# Reading a minibinder's interface with a Longispora anti-sigma factor antagonist

The starting design was a 68-residue minibinder that laid four strands and a short tail against the helices and loops of its target, an anti-sigma factor antagonist from Longispora.

Target sequence: MAQWGIDETGLTIGFDDRDGCRVLTLTGVMDLAMLGAQERELIGLASGAPGRATVIDLSGVQFCDSTGLGVLVRAAKSLWELGGSLCLAAAQPWVQKIIVTSGMHLAIPLHPTPESARAAAIAAVARLDADETPTG

Starting binder: MIDVEKLEGTILTEEEKEYLRNNFKIIKIDNSMLMYKEEDDYLIYVTVLEDDEEDKLYVASVDIIPKR

Modelled complex:
Amino acid sequence: MAQWGIDETGLTIGFDDRDGCRVLTLTGVMDLAMLGAQERELIGLASGAPGRATVIDLSGVQFCDSTGLGVLVRAAKSLWELGGSLCLAAAQPWVQKIIVTSGMHLAIPLHPTPESARAAAIAAVARLDADETPTG
Amino acid sequence: MIDVEKLEGTILTEEEKEYLRNNFKIIKIDNSMLMYKEEDDYLIYVTVLEDDEEDKLYVASVDIIPKR
Repeated sequence: MAQWGIDETGLTIGFDDRDGCRVLTLTGVMDLAMLGAQERELIGLASGAPGRATVIDLSGVQFCDSTGLGVLVRAAKSLWELGGSLCLAAAQPWVQKIIVTSGMHLAIPLHPTPESARAAAIAAVARLDADETPTG
Repeated sequence: MIDVEKLEGTILTEEEKEYLRNNFKIIKIDNSMLMYKEEDDYLIYVTVLEDDEEDKLYVASVDIIPKR
């Protein structure tokens, strides 16, 4: 079993594509163990969203520390560089508290549900495309 | 004057610790610290890990992100 060291993070990442938005579902713990391969996996999946609209569903995240928050920041930056959008959804109360207390919601929108996050992410891409269509 | 972006990957000196304490807000989560500062148009995040010696603070990342 060669994956033991890589899978020590305690976090799994799944995704589902619907209506031009990719919803990444994170389950477990977001901490130092994400740095490296799992952060690259998260960003790679987020960058593959068909409509460049991405939601990270945090409903399954039981714990997130400062390194986990940093991963979210870097994922957002990577998506914005590609003309995409990122919204967060369904954070459990403790995780929501640290996102709001640190001001991260001022940069990466946080929504109570994946459905509202998806709508916001899609709208954000539409606004970016409207700003990026000079004819002339 | 401290260039915060150059702190990434370093162990903080006492001068750098004092600068961060005086200019950033701090949330401690287990053995990590999120030091953060809100500017007019962006947010600065400094992720700090405390090693077992307690006098050494390692900067795991520095992230600057625009407000939306």

The binder's first two strands lay against target F63, D65, S66, I98, T101 and S102. Its third reached target V73 and M104, its fourth ran along the helix bearing target R74, K77 and W80, and its tail met target L106 and A107. Binding was never measured; every structure and outcome here came from a prediction.

## The strands across the target's helices

The first candidate combined Y45K/D63N, and with both present, the binder's predicted hold loosened greatly. In the starting design, binder Y45 on strand 3 rested against target V73, S102 and M104 and hydrogen-bonded to the backbone of the latter two. Binder D63 on strand 4 formed a salt bridge with target R74. The mutations removed both the ring and the negative charge, but the variant could not be placed reliably, and neither could be blamed alone. The starting design remained the current lead.

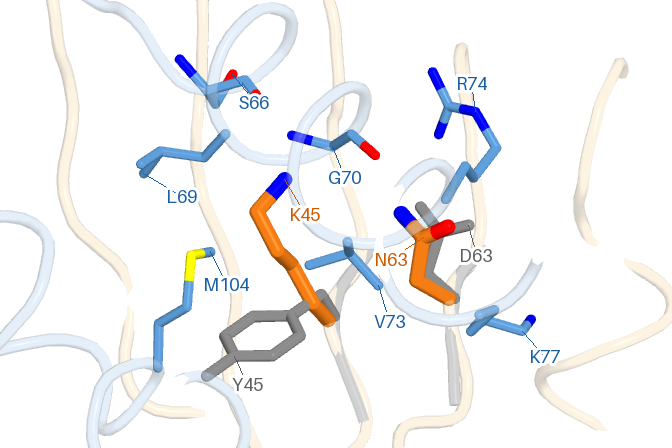
Y45K/D63N is laid onto the earlier pose near target V73, R74 and M104, with old side chains gray, new ones orange and target residues blue. Each close-up shows one of several predicted models, with close polar atoms joined by dashes; the text goes by what most predictions agree on, which may be fewer bonds.

If I27F were made, the prediction ran, binding would be severely compromised. On strand 1, binder I27 had leaned on target T101 and S102. Phenylalanine instead met target I98 and made a backbone hydrogen bond to target S66, while binder L43 gained contact with target L106. The larger ring may have forced a less suitable seating of the strand.

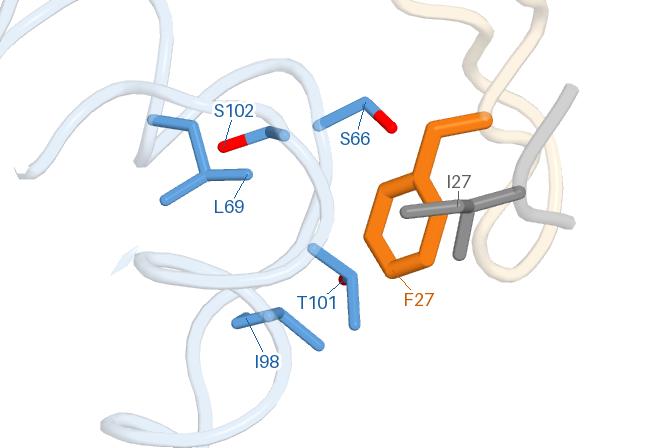
I27F is shown with target S66, I98, T101 and S102.

Consider next L43A, which made modelled binding far worse. Binder L43 on strand 3 only grazed target S102, G103, L106 and A107, yet with alanine no dependable pose emerged. Such light contacts did not explain the loss; perhaps leucine supported the binder's own structure.

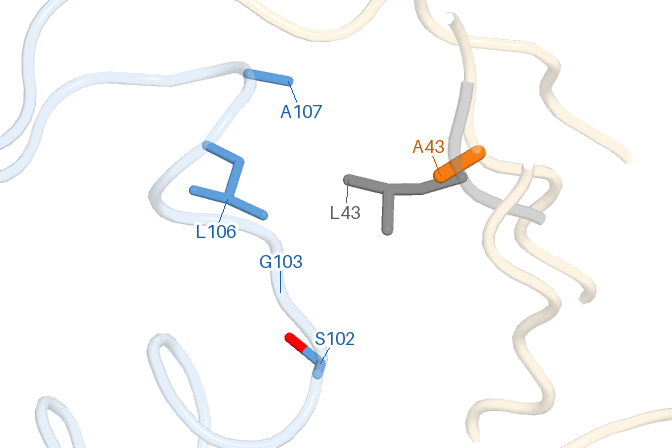
L43A is shown with target S102, G103, L106 and A107.

In silico, the I29Y candidate's affinity declined relative to the current lead. Binder I29 on strand 1 had fitted against target F63, D65 and I98. Tyrosine kept the first two but lost I98, and binder S32 lost its hydrogen bond to the backbone of target S66. A compact, branched side chain apparently suited this patch better.

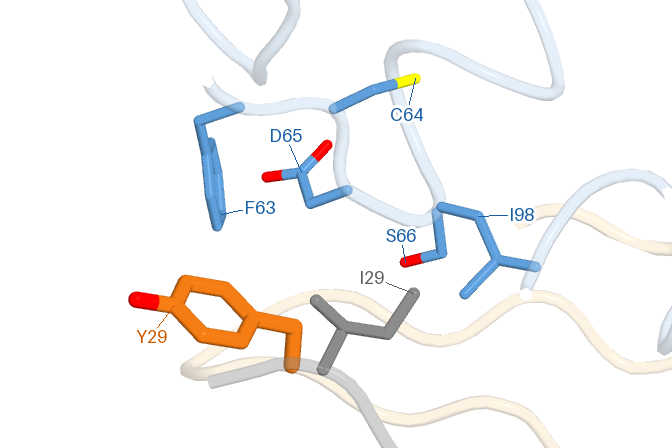
I29Y is shown with target F63, D65, S66 and I98.

Versus the current lead, I27Y was predicted to be much the weaker binder. Tyrosine traded the isoleucine's contacts with target T101 and S102 for target L69 and I98, and the bond from binder S32 to the target S66 backbone again disappeared. Reaching hydrophobic partners did not seem to repay the cost of accommodating a ring.

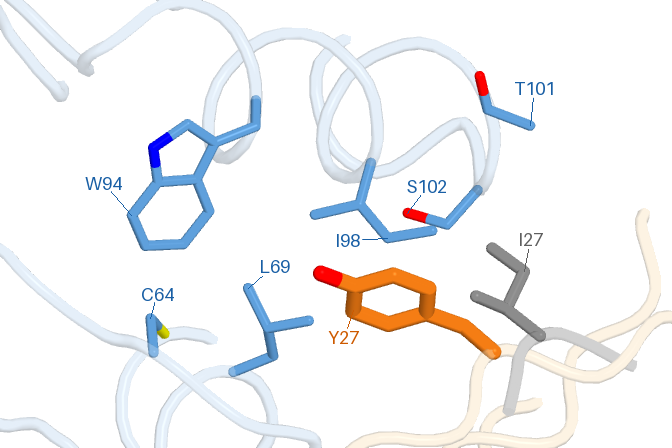
I27Y is shown with target L69, I98, T101 and S102.

When L43H was evaluated, it was computed to bind far more weakly than the current lead. Histidine sat more firmly against target L106 and A107 than leucine had, and binder K25, S32 and L34 gained contacts. However, binder Y36 came away from target S102, and binder Y45 lost its hydrogen bonds to the target backbone. Together with the alanine result, this suggested that leucine's nonpolar bulk helped position its neighbours.

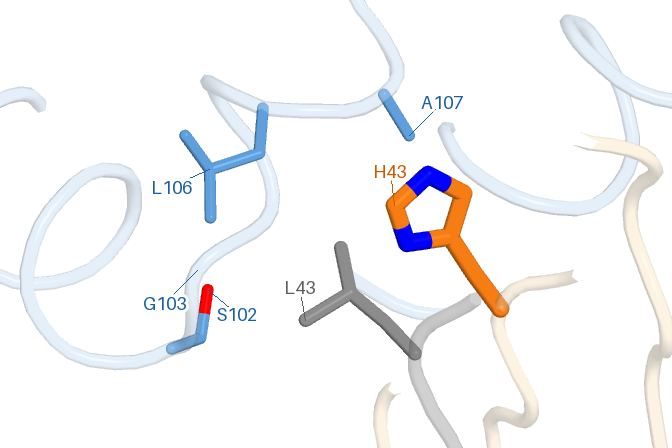
L43H is shown with target S102, G103, L106 and A107.

With Y45Q present, the binder's modelled grip loosened. Glutamine only brushed target V73, S102 and M104, without the tyrosine's hydrogen bonds. Binder I64 gained a backbone hydrogen bond to target K77, but packing was lost between binder L49 and target L32, and between binder D63 and target R74. A flexible amide seemed a poor substitute for a rigid ring tipped with a hydroxyl.

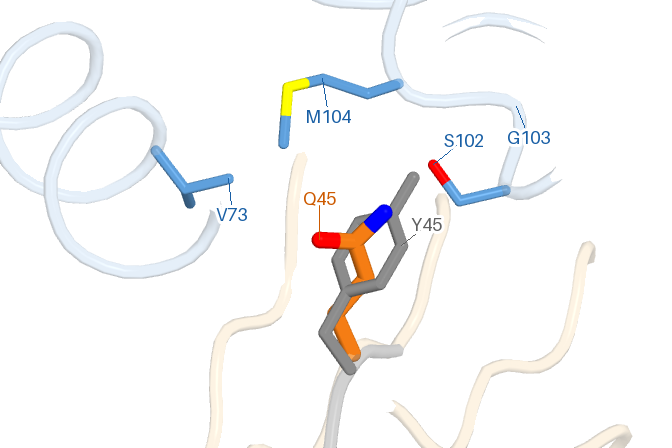
Y45Q is shown with target V73, S102 and M104.

If I27H were introduced, binding would be expected to suffer badly. Histidine replaced the isoleucine's packing against target T101 and S102 with a hydrogen bond to T101 and contact with target I98. Both it and binder L34 made backbone hydrogen bonds to target S66. Rings of differing polarity had now all fared poorly here, pointing to shape as the likely problem.

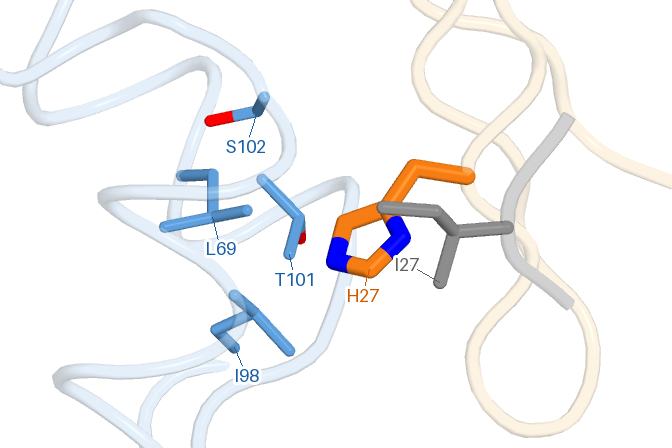
I27H is shown with target L69, I98, T101 and S102.

Consider then I27L/S32T, which improved predicted binding. Binder L27 settled against target I98 rather than T101 and S102. On strand 2, binder T32 kept the serine's hydrogen bonds to target S66 and added packing against target D65 and S66, plausibly through its extra methyl group. Binder L34 exchanged packing against that same serine for a backbone hydrogen bond. Neither mutation was tested alone, so the credit belonged to the pair, and both were carried forward in the current lead.

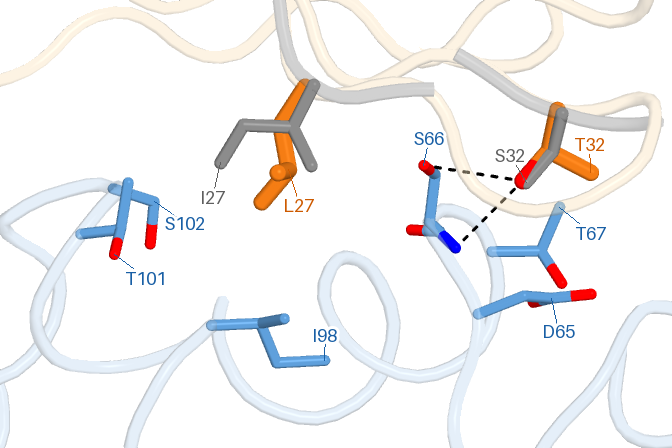
I27L/S32T is shown with target D65, S66, I98, T101 and S102.

## The tail beside the target's L106 and A107

The computed affinity of R68Q improved over the current lead. At the binder's C terminus, arginine had lain against target W80 and A107, its backbone hydrogen-bonded to that of target L106. Glutamine preserved that bond and the A107 contact while exchanging W80 for target P109. Binder L27, T32 and L34 gained contacts around target S66 and T67, although binder T47 left S66. The shorter, neutral side chain may have fitted this largely nonpolar spot better. R68Q was kept.

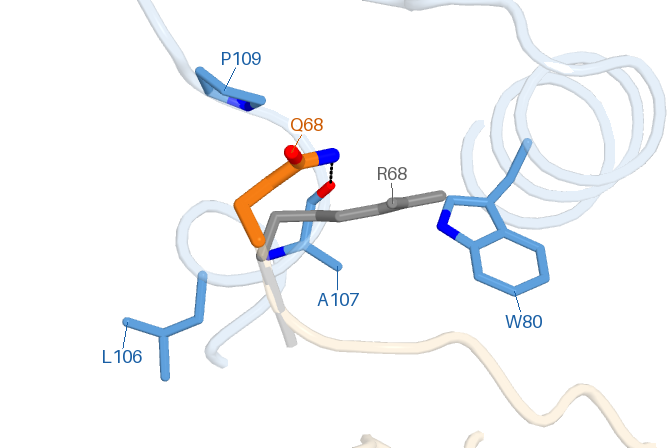
R68Q is shown with target W80, L106, A107 and P109.

## The sheet's face and its margins

Against the current lead, Y36H was predicted to be about as good a binder. On strand 2, tyrosine had touched target T101 and S102 and hydrogen-bonded to the T101 backbone. Histidine touched S102 and bonded to its backbone instead, with a few contacts shifting elsewhere. Either polar ring seemed able to serve, and the current lead retained tyrosine.

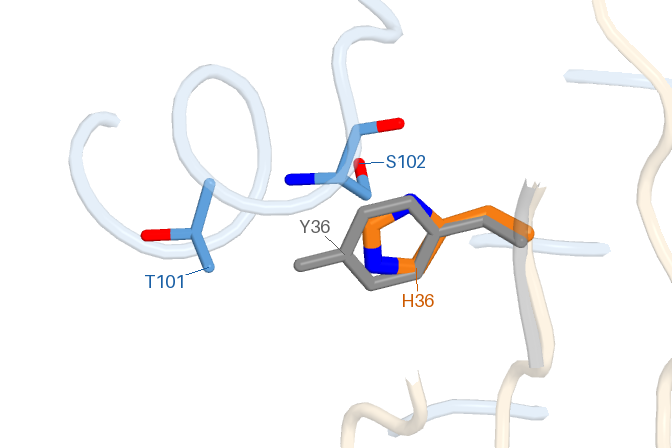
Y36H is shown with target T101 and S102.

On evaluation, T47V was modelled to bind more strongly than the current lead. Binder T47 on strand 3 had contacted target T67, whereas valine reached both S66 and T67. Valine has a methyl where threonine has a hydroxyl, so this site probably preferred a nonpolar surface of similar size. Binder L27, T32 and L34 gave up the contacts they had gained with R68Q. T47V joined the current lead.

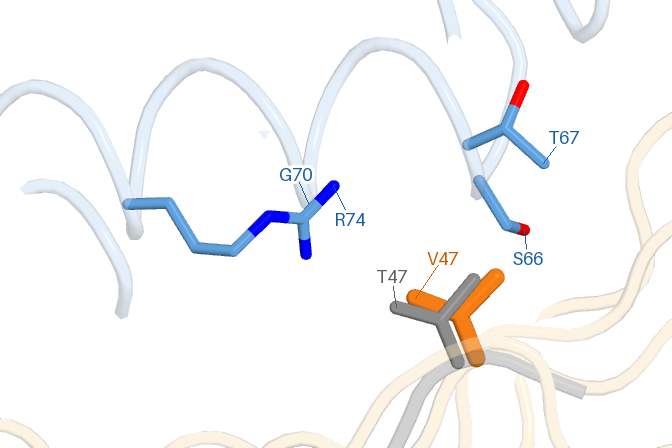
T47V is shown with target S66, T67, G70 and R74.

With A60N in place, the binder's predicted hold stayed about the same. Binder A60 on strand 4 had no lasting contact with the target, and asparagine merely skimmed target L35 and R74, probably too lightly to matter. Alanine stayed.

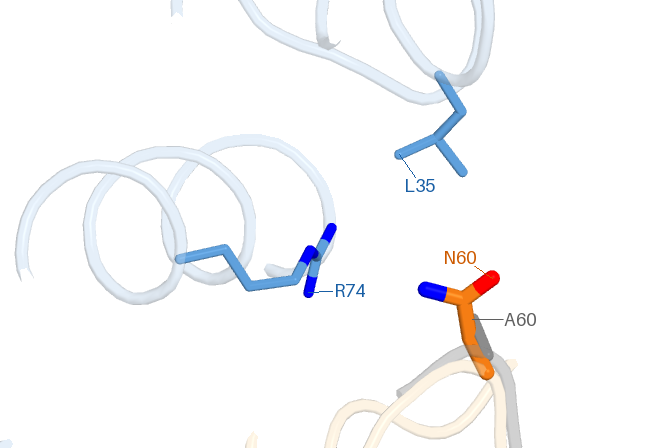
A60N is shown with target L35 and R74.

If E54K were made, binding would be expected to remain essentially untouched. Neither glutamate nor lysine at this binder loop position engaged the target consistently, which probably explained why even a charge reversal mattered so little. It was not adopted.

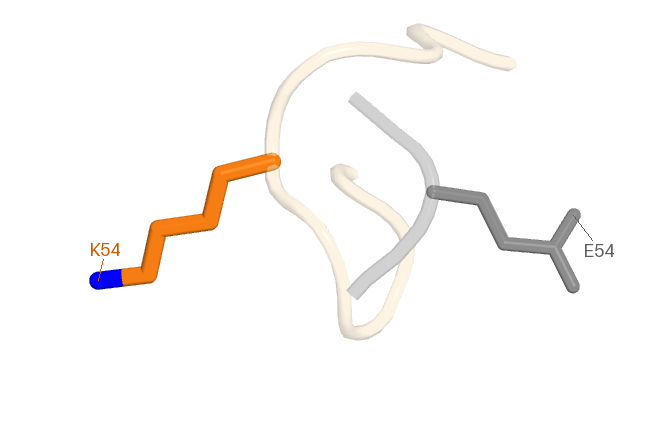
E54K is shown with the old binder laid onto the new pose and no target residue near enough to draw.

Now consider Y45I, which worsened computed binding. Isoleucine kept none of the tyrosine's contacts with target V73, S102 and M104. Binder Y36 also lost its hydrogen bond to the target T101 backbone, and contacts around target S66 were reshuffled. As glutamine had also fallen short, the site appeared to need tyrosine's combination of reach, flat surface and hydroxyl. The current lead was unchanged.

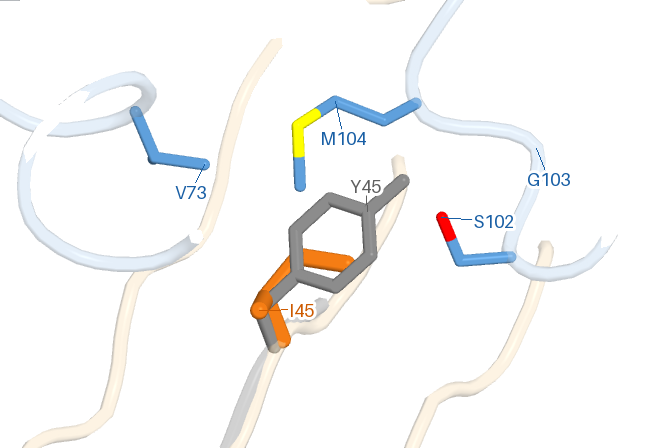
Y45I is shown with target V73, S102 and M104.

In silico, the affinity of D55G was on par with the current lead. Neither binder D55 on strand 4 nor its replacement held any steady contact with the target, and glycine's added flexibility seemed tolerable. Aspartate was retained.

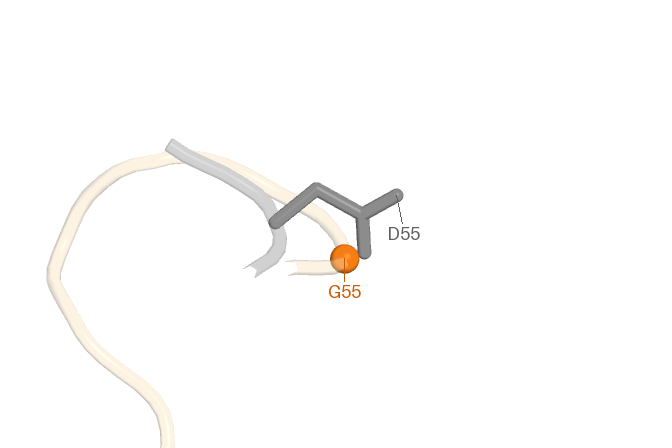
D55G is shown with no target residue near enough to draw.

## The interface as a whole

The best design overall carried I27L/S32T/T47V/R68Q. It was predicted to bind far better than the starting design, with a confidently modelled interface.

Final binder: MIDVEKLEGTILTEEEKEYLRNNFKILKIDNTMLMYKEEDDYLIYVVVLEDDEEDKLYVASVDIIPKQ

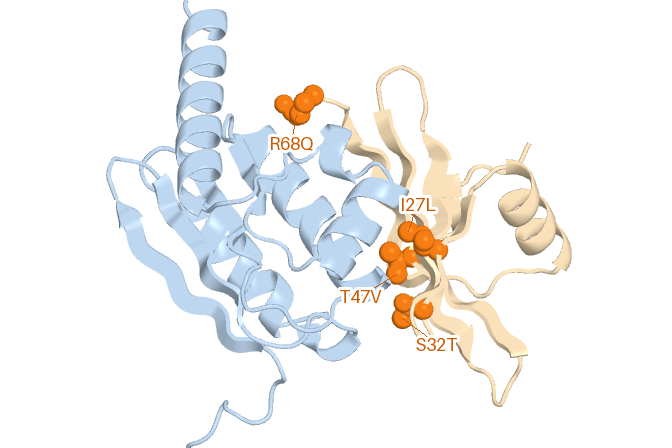
The final complex is shown with the target pale blue, the binder pale orange and the side chains of I27L/S32T/T47V/R68Q as orange spheres.

The predictions favored a binder with tyrosine at 45, covering target V73, S102 and M104 and bonding to the backbone there, and leucine nearby at 43. They favored aliphatic side chains on strand 1, where binder L27 finally touched target I98, T101 and S102, and binder I29 met target F63, D65 and I98. Around target S66, they preferred valine at binder 47 and, at least alongside L27, threonine at 32. Glutamine outdid arginine at binder 68, while 36 accepted tyrosine or histidine. Binder D63 ended with salt bridges to target R74 and K77, though its contribution was never isolated.

The mutations at binder 54, 55 and 60 offered no predicted gain. The choices to avoid, by these predictions, were rings at binder 27, tyrosine at 29, alanine or histidine at 43, and giving up the tyrosine at 45.